Reshaping a nanobody against a Bosea DUF6894 protein

The target is a DUF6894 domain-containing protein from Bosea, possibly just one domain of it. The site spans several strands and a neighbouring loop, mixing hydrophobic and charged side chains.

Target sequence: MPKYRFMTDDGDTLDLNPDWLDFPDDKAAIREAQRALADMARDSLPDGPHRVMRVVVEVVGGGVVYQASLEFNGEASSDMRAKANAGFAHGNGKLT

Starting nanobody: DVQLQESGGGSVQAGGSLTLSCTASGLISSIFYVGWYRQAPGKERELIATISGKGSTKYKDSVQGRFIITRDNTGDNTKSTVTLQMNRLKPEDTAVYYCNTLSLETLEYTWGQGTRVTVSS

In silico complex, binder last:
């Protein structure tokens, strides 16, 4: 079986992971990387407004075969309610 | 493409300190991480510290608490400098120290040429 490793960054900790794992092909390893990225998001979503989580997949003898990231952008502001209300129609008759 | 230049190596007595620098130039916005490795005579190259583009860090247990990896916040967007502050050095820290990086644009690893550190008793 080809051997793969998964380098991860959850936005706080970069882990280059020295362990090589057996997968039947690139597609299987990529699926696992995508699942790991989703798990990072569930476990690591921040109180802060911005975070980028990454995974990089490497195969023995072939280098990097895949990378993916998730980017979180959050906005906590009373101004969000003001922006939502900006679509409210005026009493003088124009709607969009 | 990214190019790396290490500096700061030299000789020091046990208990002393050294600061190594790794300056990256070229397409630096694509750097996933910068890592410091070392290779002692007759030993395999080992990863000792890493820092991501966003500042996430990790240390090998043998250097945790003695070595500090930081990124210099210079305003020059054509170069990025990562430093390794090495404190309370021991003769066992004698090695050639290398920095490396992975570019997410080219998917290529880049290695520096290495800088020698000698710690005498």
């Amino acid at each position: 079986m080809p051997k793969y490793r998964f380098m991860t960054d959850d936005g706080d900790t970069l882990d280059l992971n020295p362990d090589w794992l057996d997968f039947p092909d690139d597609k299987a390893a990529i699926r696992e990387a995508q699942r790991a990225l989703a798990d990072m998001a569930r476990d690591s979503l921040p109180d802060g407004p911005h975070r980028v989580m990454r995974v990089v997949v490497e195969v023995v003898g072939g280098g990097v075969v895949y990378q993916a990231s998730l980017e979180f952008n959050g906005e906590a502001s009373s101004d969000m309610r003001a922006k939502a209300n900006a679509g409210f129609a005026h009493g003088n008759g124009k709607l969009t | 493409d990214v190019q790396l230049q290490e500096s700061g190596g030299g000789s020091v007595q046990a208990g002393g300190s050294l600061t190594l620098s790794c300056t990256a130039s070229g397409l630096i916005s694509s750097i996933f991480y910068v890592g410091w490795y070392r290779q002692a005579p007759g030993k395999e190259r080992e990863l000792i510290a890493t820092i991501s583009g966003k500042g996430s860090t990790k240390y090998k247990d043998s250097v945790q608490g003695r070595f500090i990896i930081t990124r210099d916040n210079t305003g020059d967007n054509t170069k990025s400098t990562v430093t390794l502050q090495m404190n309370r050095l021991k003769p066992e820290d004698t090695a050639v120290y290398y920095c490396n990086t992975l570019s997410l644009e080219t998917l290529e690893y880049t290695w520096g040429q290495g800088t020698r550190v000698t710690v005498s008793s």

Both chains are numbered sequentially, without an antibody numbering scheme. All structures and binding changes here are computed, not measured. Each mutant is built on and compared with the reference, the best design so far, and every substitution is in the nanobody.

The first mutant, p.Tyr33Phe in CDR1 with p.Leu102Ile in CDR3, is predicted to bind worse. In the reference, Tyr33 lies against target Leu14 and Leu16, and Leu102 against target Val64. Removing a hydroxyl and moving a branch point are modest changes, yet the model cannot place the mutant reliably, so neither can be singled out.

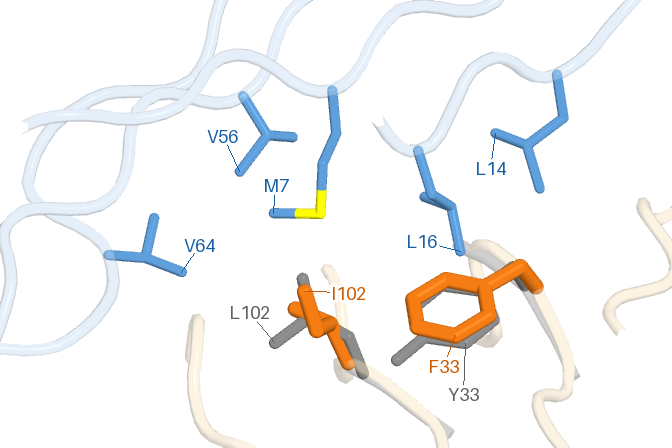
p.Tyr33Phe and p.Leu102Ile near target Leu14, Leu16 and Val64, with old side chains gray, new ones orange and target residues blue. These views use one predicted model apiece and draw its polar contacts as dashes; the description keeps to bonds found in a majority of the models.

With p.Phe32Tyr in CDR1 and p.Leu102Val, predicted binding is far worse. Phe32 normally nestles among target Met7, Asp9, Leu14, Arg54 and Val56. A hydroxyl may be hard to bury there, and valine may fall short of target Val64, but there is no dependable pose to check.

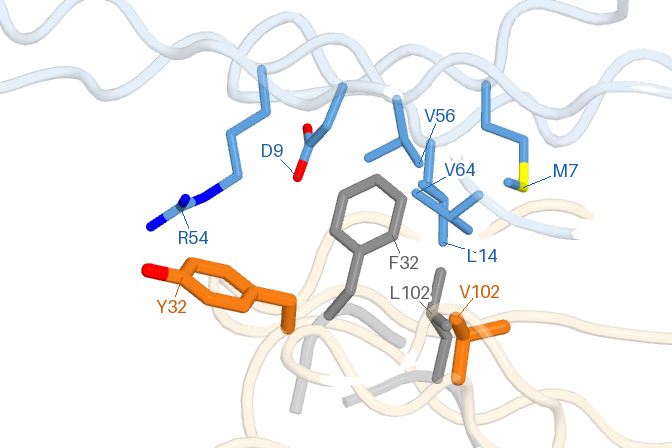
p.Phe32Tyr and p.Leu102Val, laid onto the reference pose, near target Met7, Leu14, Val56 and Val64.

Pairing p.Ile51Val in CDR2 with p.Leu107Phe in CDR3 leaves predicted binding about the same. Either residue at 51 only grazes target Leu14. Phe107 keeps the leucine's contact with target Val64 and extends to Gln67, but the pair brings no net gain and is not kept.

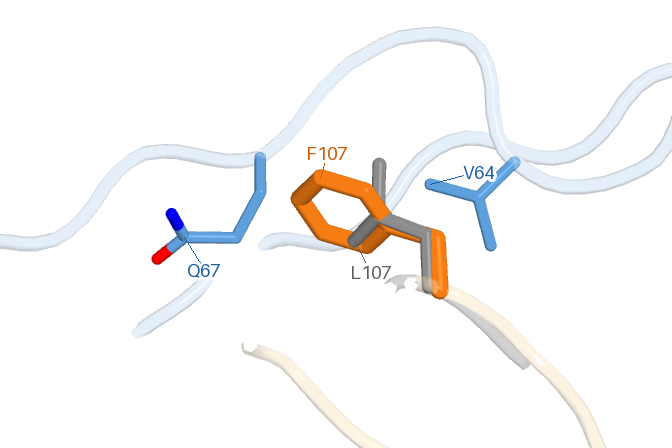
p.Leu107Phe beside target Val64 and Gln67.

A mutant combining p.Tyr33Phe, p.Leu102Ile and, in CDR3, p.Leu104Met is predicted to bind worse. Leu104 ordinarily rests on target Arg54. Placement is again uncertain, and the flexible methionine does not rescue the other two substitutions.

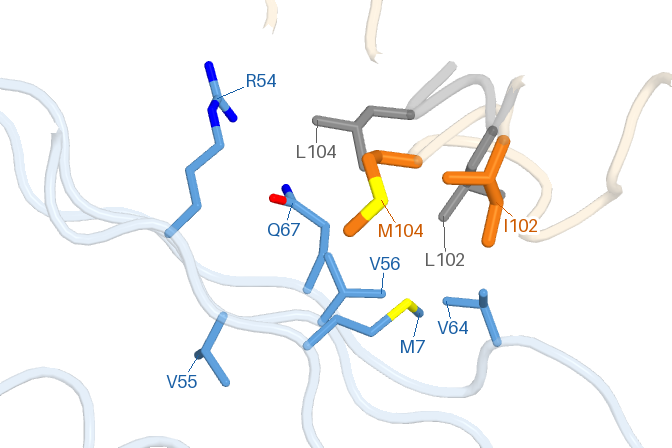
p.Leu104Met and p.Leu102Ile, laid onto the reference pose, near target Arg54, Val56 and Val64.

The CDR2 pair p.Thr50Ile and p.Thr57Tyr is predicted to bind better and becomes the reference. Thr50 met only target Leu16, whereas isoleucine covers Leu14 too, plausibly a better hydrophobic match. Thr57 skimmed the target loop, while Tyr57 forms a backbone-to-backbone hydrogen bond with its Asp12. Elsewhere, Leu104 picks up target Val56 and Ser52 eases off target Leu14. Either substitution could be responsible.

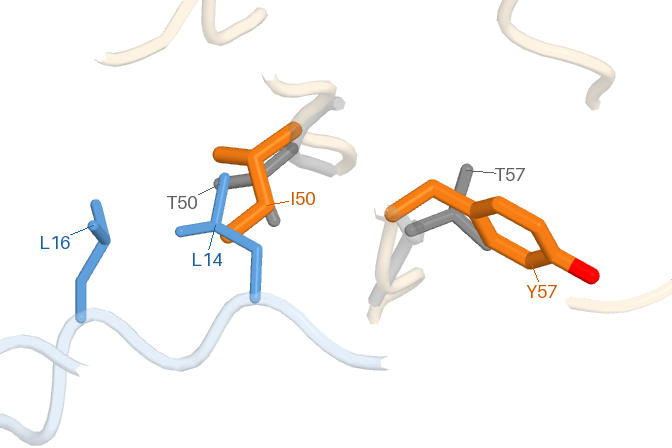
p.Thr50Ile and p.Thr57Tyr with target Leu14 and Leu16.

Adding p.Ser29Asp in CDR1 together with p.Leu107Phe gives better predicted binding, and both carry forward. Phe107 again spans target Val64 and Gln67, while neither serine nor aspartate at 29 holds a lasting contact. The broader ring may help, but it appeared earlier in a neutral pair, so it cannot take sole credit.

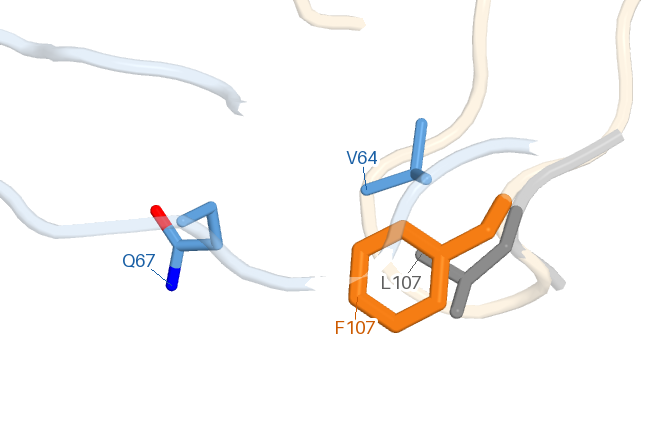
p.Leu107Phe against target Val64 and Gln67.

Together, p.Phe32Leu, p.Ser52Gly in CDR2 and p.Tyr109Phe in CDR3 are predicted to bind far worse. The first removes a ring from target Leu14, Arg54 and Val56, and the second may loosen CDR2 where it brushes target Asp9. The third deletes a hydroxyl from a residue that hydrogen-bonds to target Arg5 and Glu58. No trustworthy pose emerges to show which matters most.

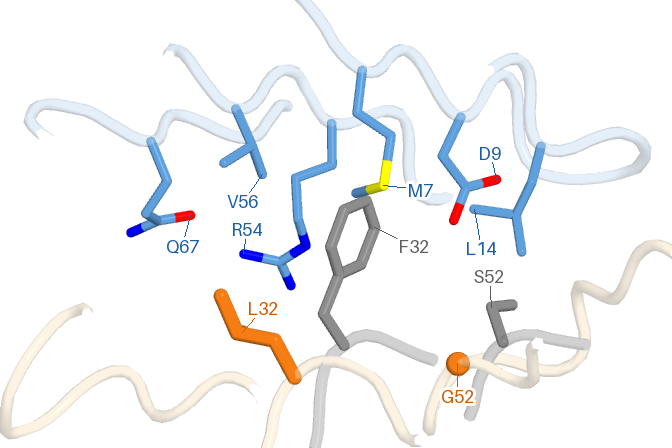
p.Phe32Leu and p.Ser52Gly near target Asp9, Leu14, Arg54 and Val56.

Predicted binding is far worse for p.Tyr33Leu with p.Ile50Ala. Both original residues pressed on target Leu14 and Leu16. Now Leu33 just brushes target Met7 and Leu16, and Ala50 hardly reaches either leucine. In CDR2, Ser56 and Tyr57 also lose backbone-directed hydrogen bonds to target Gly11 and Asp12, respectively. Smaller side chains seem to leave the leucines poorly covered and the loop less firmly held.

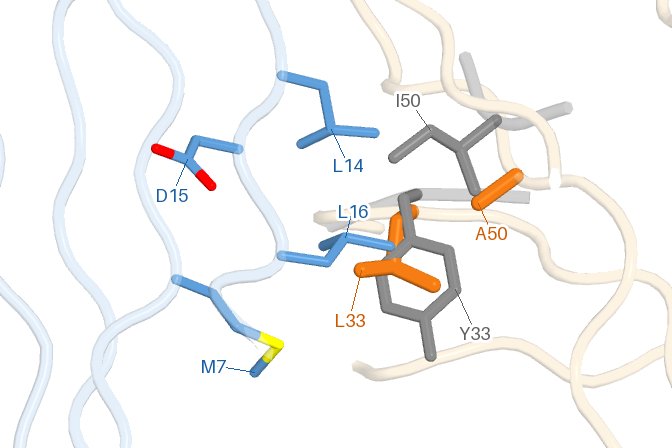
p.Tyr33Leu and p.Ile50Ala near target Met7, Leu14 and Leu16.

Two reversions, p.Tyr57Thr and p.Phe107Leu, are predicted to bind worse. Thr57 lacks the backbone bonds that Tyr57 makes in the reference with target Asp12 and Leu14, and Leu107 keeps target Val64 but drops Gln67. Ser56 loses its hydrogen bonds to target Asp9 and Gly11, though Phe32 and Ser52 gain some packing. Since threonine has the same backbone groups, tyrosine may act by positioning CDR2.

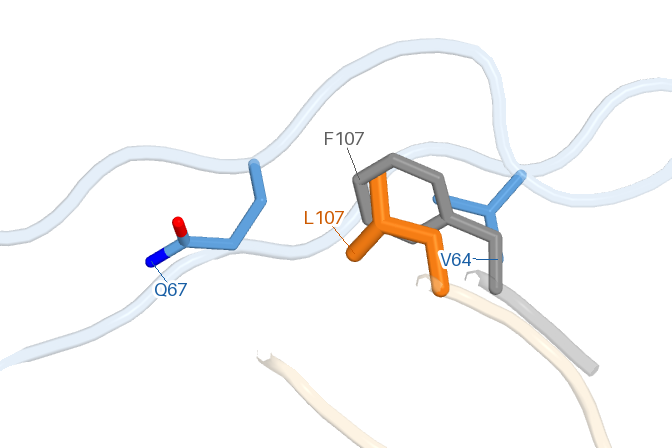
p.Phe107Leu beside target Val64 and Gln67.

The mutant carrying p.Ser56Lys and p.Leu102Ile is predicted to bind far worse. Ser56 tucks against target Asp12, Thr13 and Leu14, hydrogen-bonding to Asp9 and the Gly11 backbone. Lysine might seem suited to an acidic loop, but is probably too long for this niche. The pose is unresolved, however, and Ile102 also featured in earlier setbacks.

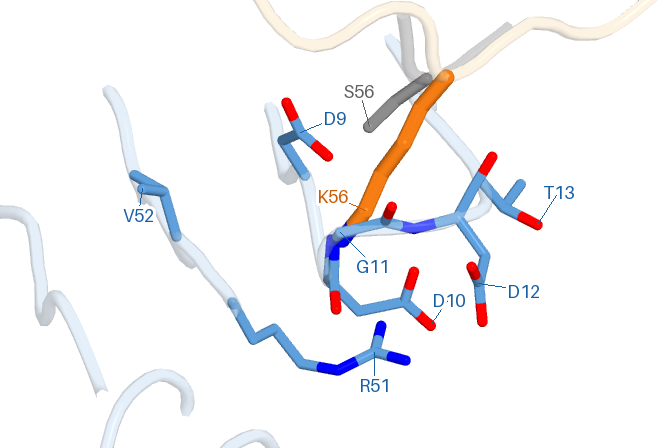
p.Ser56Lys, laid onto the reference pose, near target Asp9, Gly11, Asp12 and Thr13.

For p.Ile50Thr, p.Tyr57Thr and p.Leu102Phe, the prediction is far worse binding. The nanobody shifts, and Phe102 sits on target Met7 instead of Val64. Thr50 scarcely meets target Leu16, and Thr57 loses the backbone pairing. Leu104 finds target Leu14, but Phe32 leaves target Arg54 and Val56, and Ser56 releases target Asp9. A bulkier 102 and a looser CDR2 could both drive the shift.

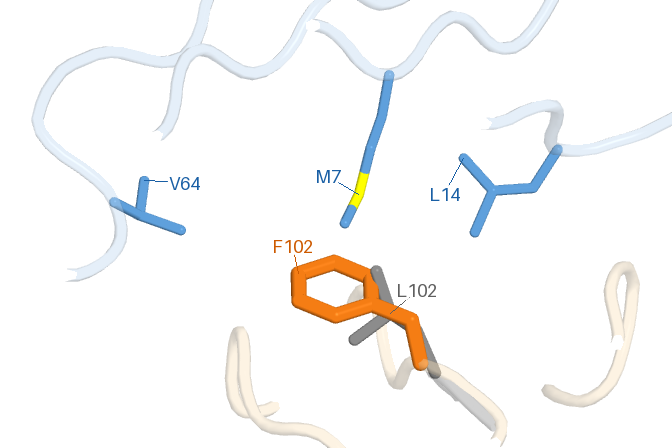
p.Leu102Phe, with the reference laid onto the new pose, near target Met7, Leu14 and Val64.

Combining p.Tyr33Glu with p.Leu104Phe makes predicted binding far worse. Glutamate puts a charge where a ring covered target Leu14 and Leu16, which is usually costly, and phenylalanine adds bulk by target Arg54. Without a reliable pose, both explanations remain guesses.

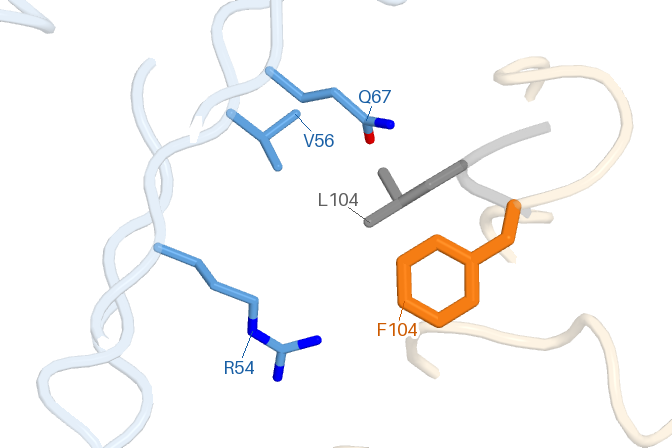
p.Leu104Phe near target Arg54, Val56 and Gln67.

A mutant with p.Ile31Leu in CDR1 and p.Gly53Ser and p.Lys54Gly in CDR2 is predicted to bind better and takes over as the reference. Positions 31 and 53 make no persistent target contact before or after, and Gly54 gives up the lysine's faint touch on target Val52. The contacts do not explain the gain, though moving the glycine might let CDR2 turn more comfortably.

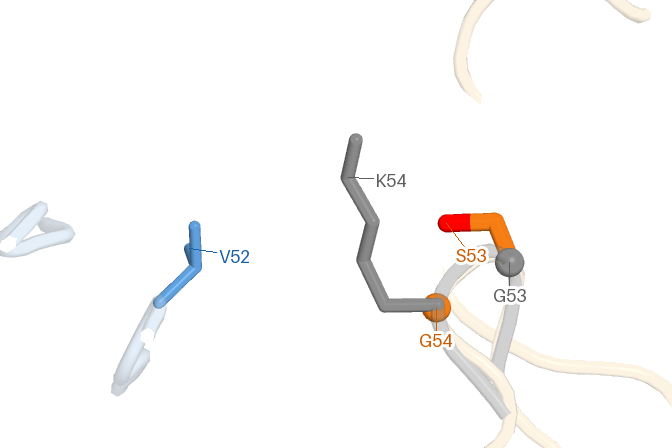
p.Gly53Ser and p.Lys54Gly near target Val52.

The pair p.Tyr33His and p.Tyr109Met is predicted to bind far worse. Histidine offers target Leu14 and Leu16 a smaller, more polar ring, and methionine cannot reproduce Tyr109's hydrogen bonds to target Arg5 and Glu58. Either could hurt, and the model settles on no convincing arrangement.

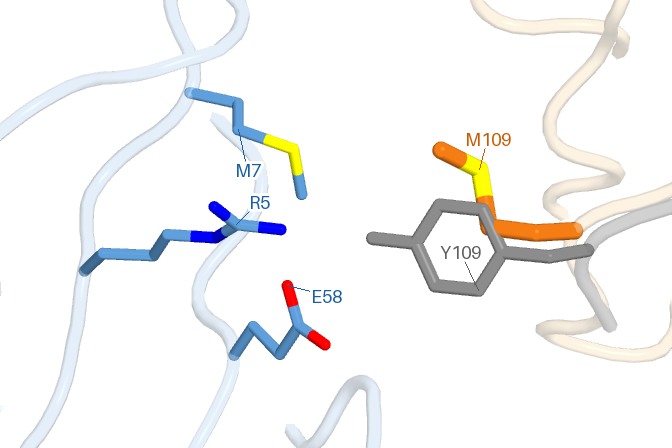
p.Tyr109Met near target Arg5, Met7 and Glu58.

With p.Ser52Pro and p.Tyr109Arg, predicted binding is far worse. Arg109 forms a salt bridge with target Glu58 but brings its positive charge close to target Arg5, where tyrosine bonded to both. Pro52 trades a hydrogen bond to target Asp9 for packing on Leu14. Ser56 loses its bonds to target Asp9 and Gly11, gaining a backbone bond to Asp12. Repulsion and a rearranged CDR2 may outweigh the new contacts.

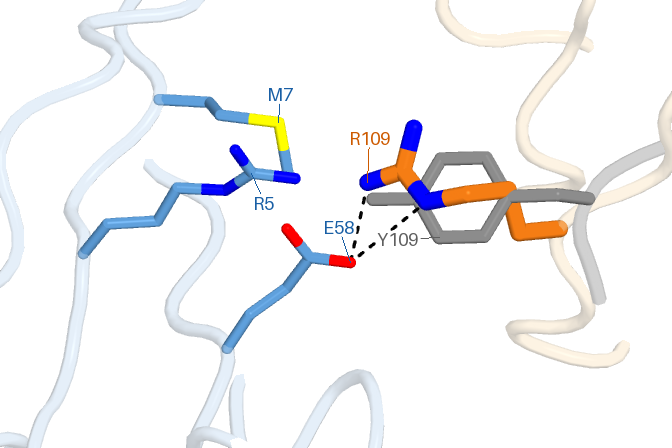
p.Tyr109Arg near target Arg5, Met7 and Glu58.

Introducing p.Ile51Arg with p.Leu104Phe yields far worse predicted binding. Phe104 keeps target Arg54 and adds Gln67, while Arg51 loses the isoleucine's light touch on target Leu14. Ser52 gains packing on that leucine, but framework Leu47 leaves target Leu16, and Ser56 and Tyr57 lose their hold on target Asp12. Arginine may disturb CDR2, although Phe104 is also suspect, having appeared in another steep decline.

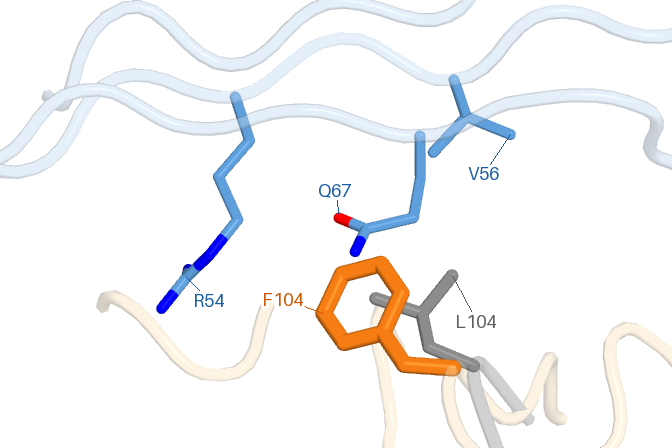
p.Leu104Phe near target Arg54, Val56 and Gln67.

The best design overall carries p.Ser29Asp, p.Ile31Leu, p.Thr50Ile, p.Gly53Ser, p.Lys54Gly, p.Thr57Tyr and p.Leu107Phe. It is predicted to bind far better than the starting nanobody, with moderate confidence in the modelled interface.

Final nanobody: DVQLQESGGGSVQAGGSLTLSCTASGLIDSLFYVGWYRQAPGKERELIAIISSGGSYKYKDSVQGRFIITRDNTGDNTKSTVTLQMNRLKPEDTAVYYCNTLSLETFEYTWGQGTRVTVSS

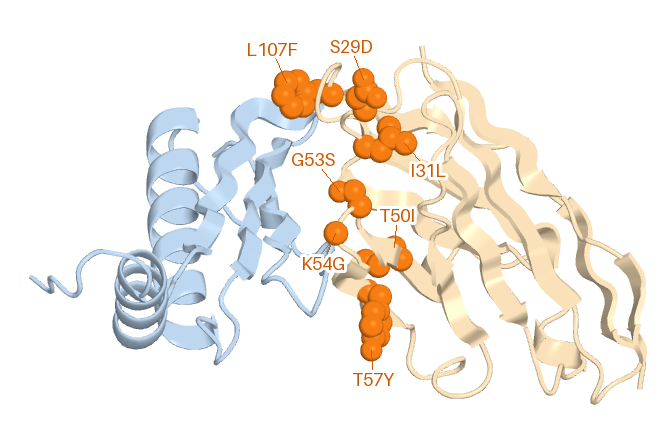
The final complex, with the target pale blue, the nanobody pale orange and side chains that differ from the start as orange spheres.

Substitutions always came in groups, so the preferences at single positions are inferences. The predictions favor generous hydrophobic cover for target Leu14 and Leu16, supplied by the nanobody's Tyr33, Leu47 and Ile50, with the Phe32 ring lying across target Met7, Leu14, Arg54 and Val56. Along the target's Asp9 to Asp15 stretch, they favor small hydrogen-bonding serines at nanobody positions 52 and 56, backbone pairing from Tyr57, and a salt bridge from Lys58 to target Asp15. In CDR3, they favor leucines at 102 and 104 against target Val64 and Arg54, respectively, room for a ring at 107 over target Val64 and Gln67, and a neutral tyrosine at 109 linking target Arg5 and Glu58.

The predictions disfavor mutants that shrink or charge the side chains over the target's leucines, crowd the nanobody's serine positions, or bring a positive charge near target Arg5. Even conservative swaps at nanobody positions 32, 33, 102 and 109 appear only in mutants predicted to bind worse, so those are the places to change most cautiously.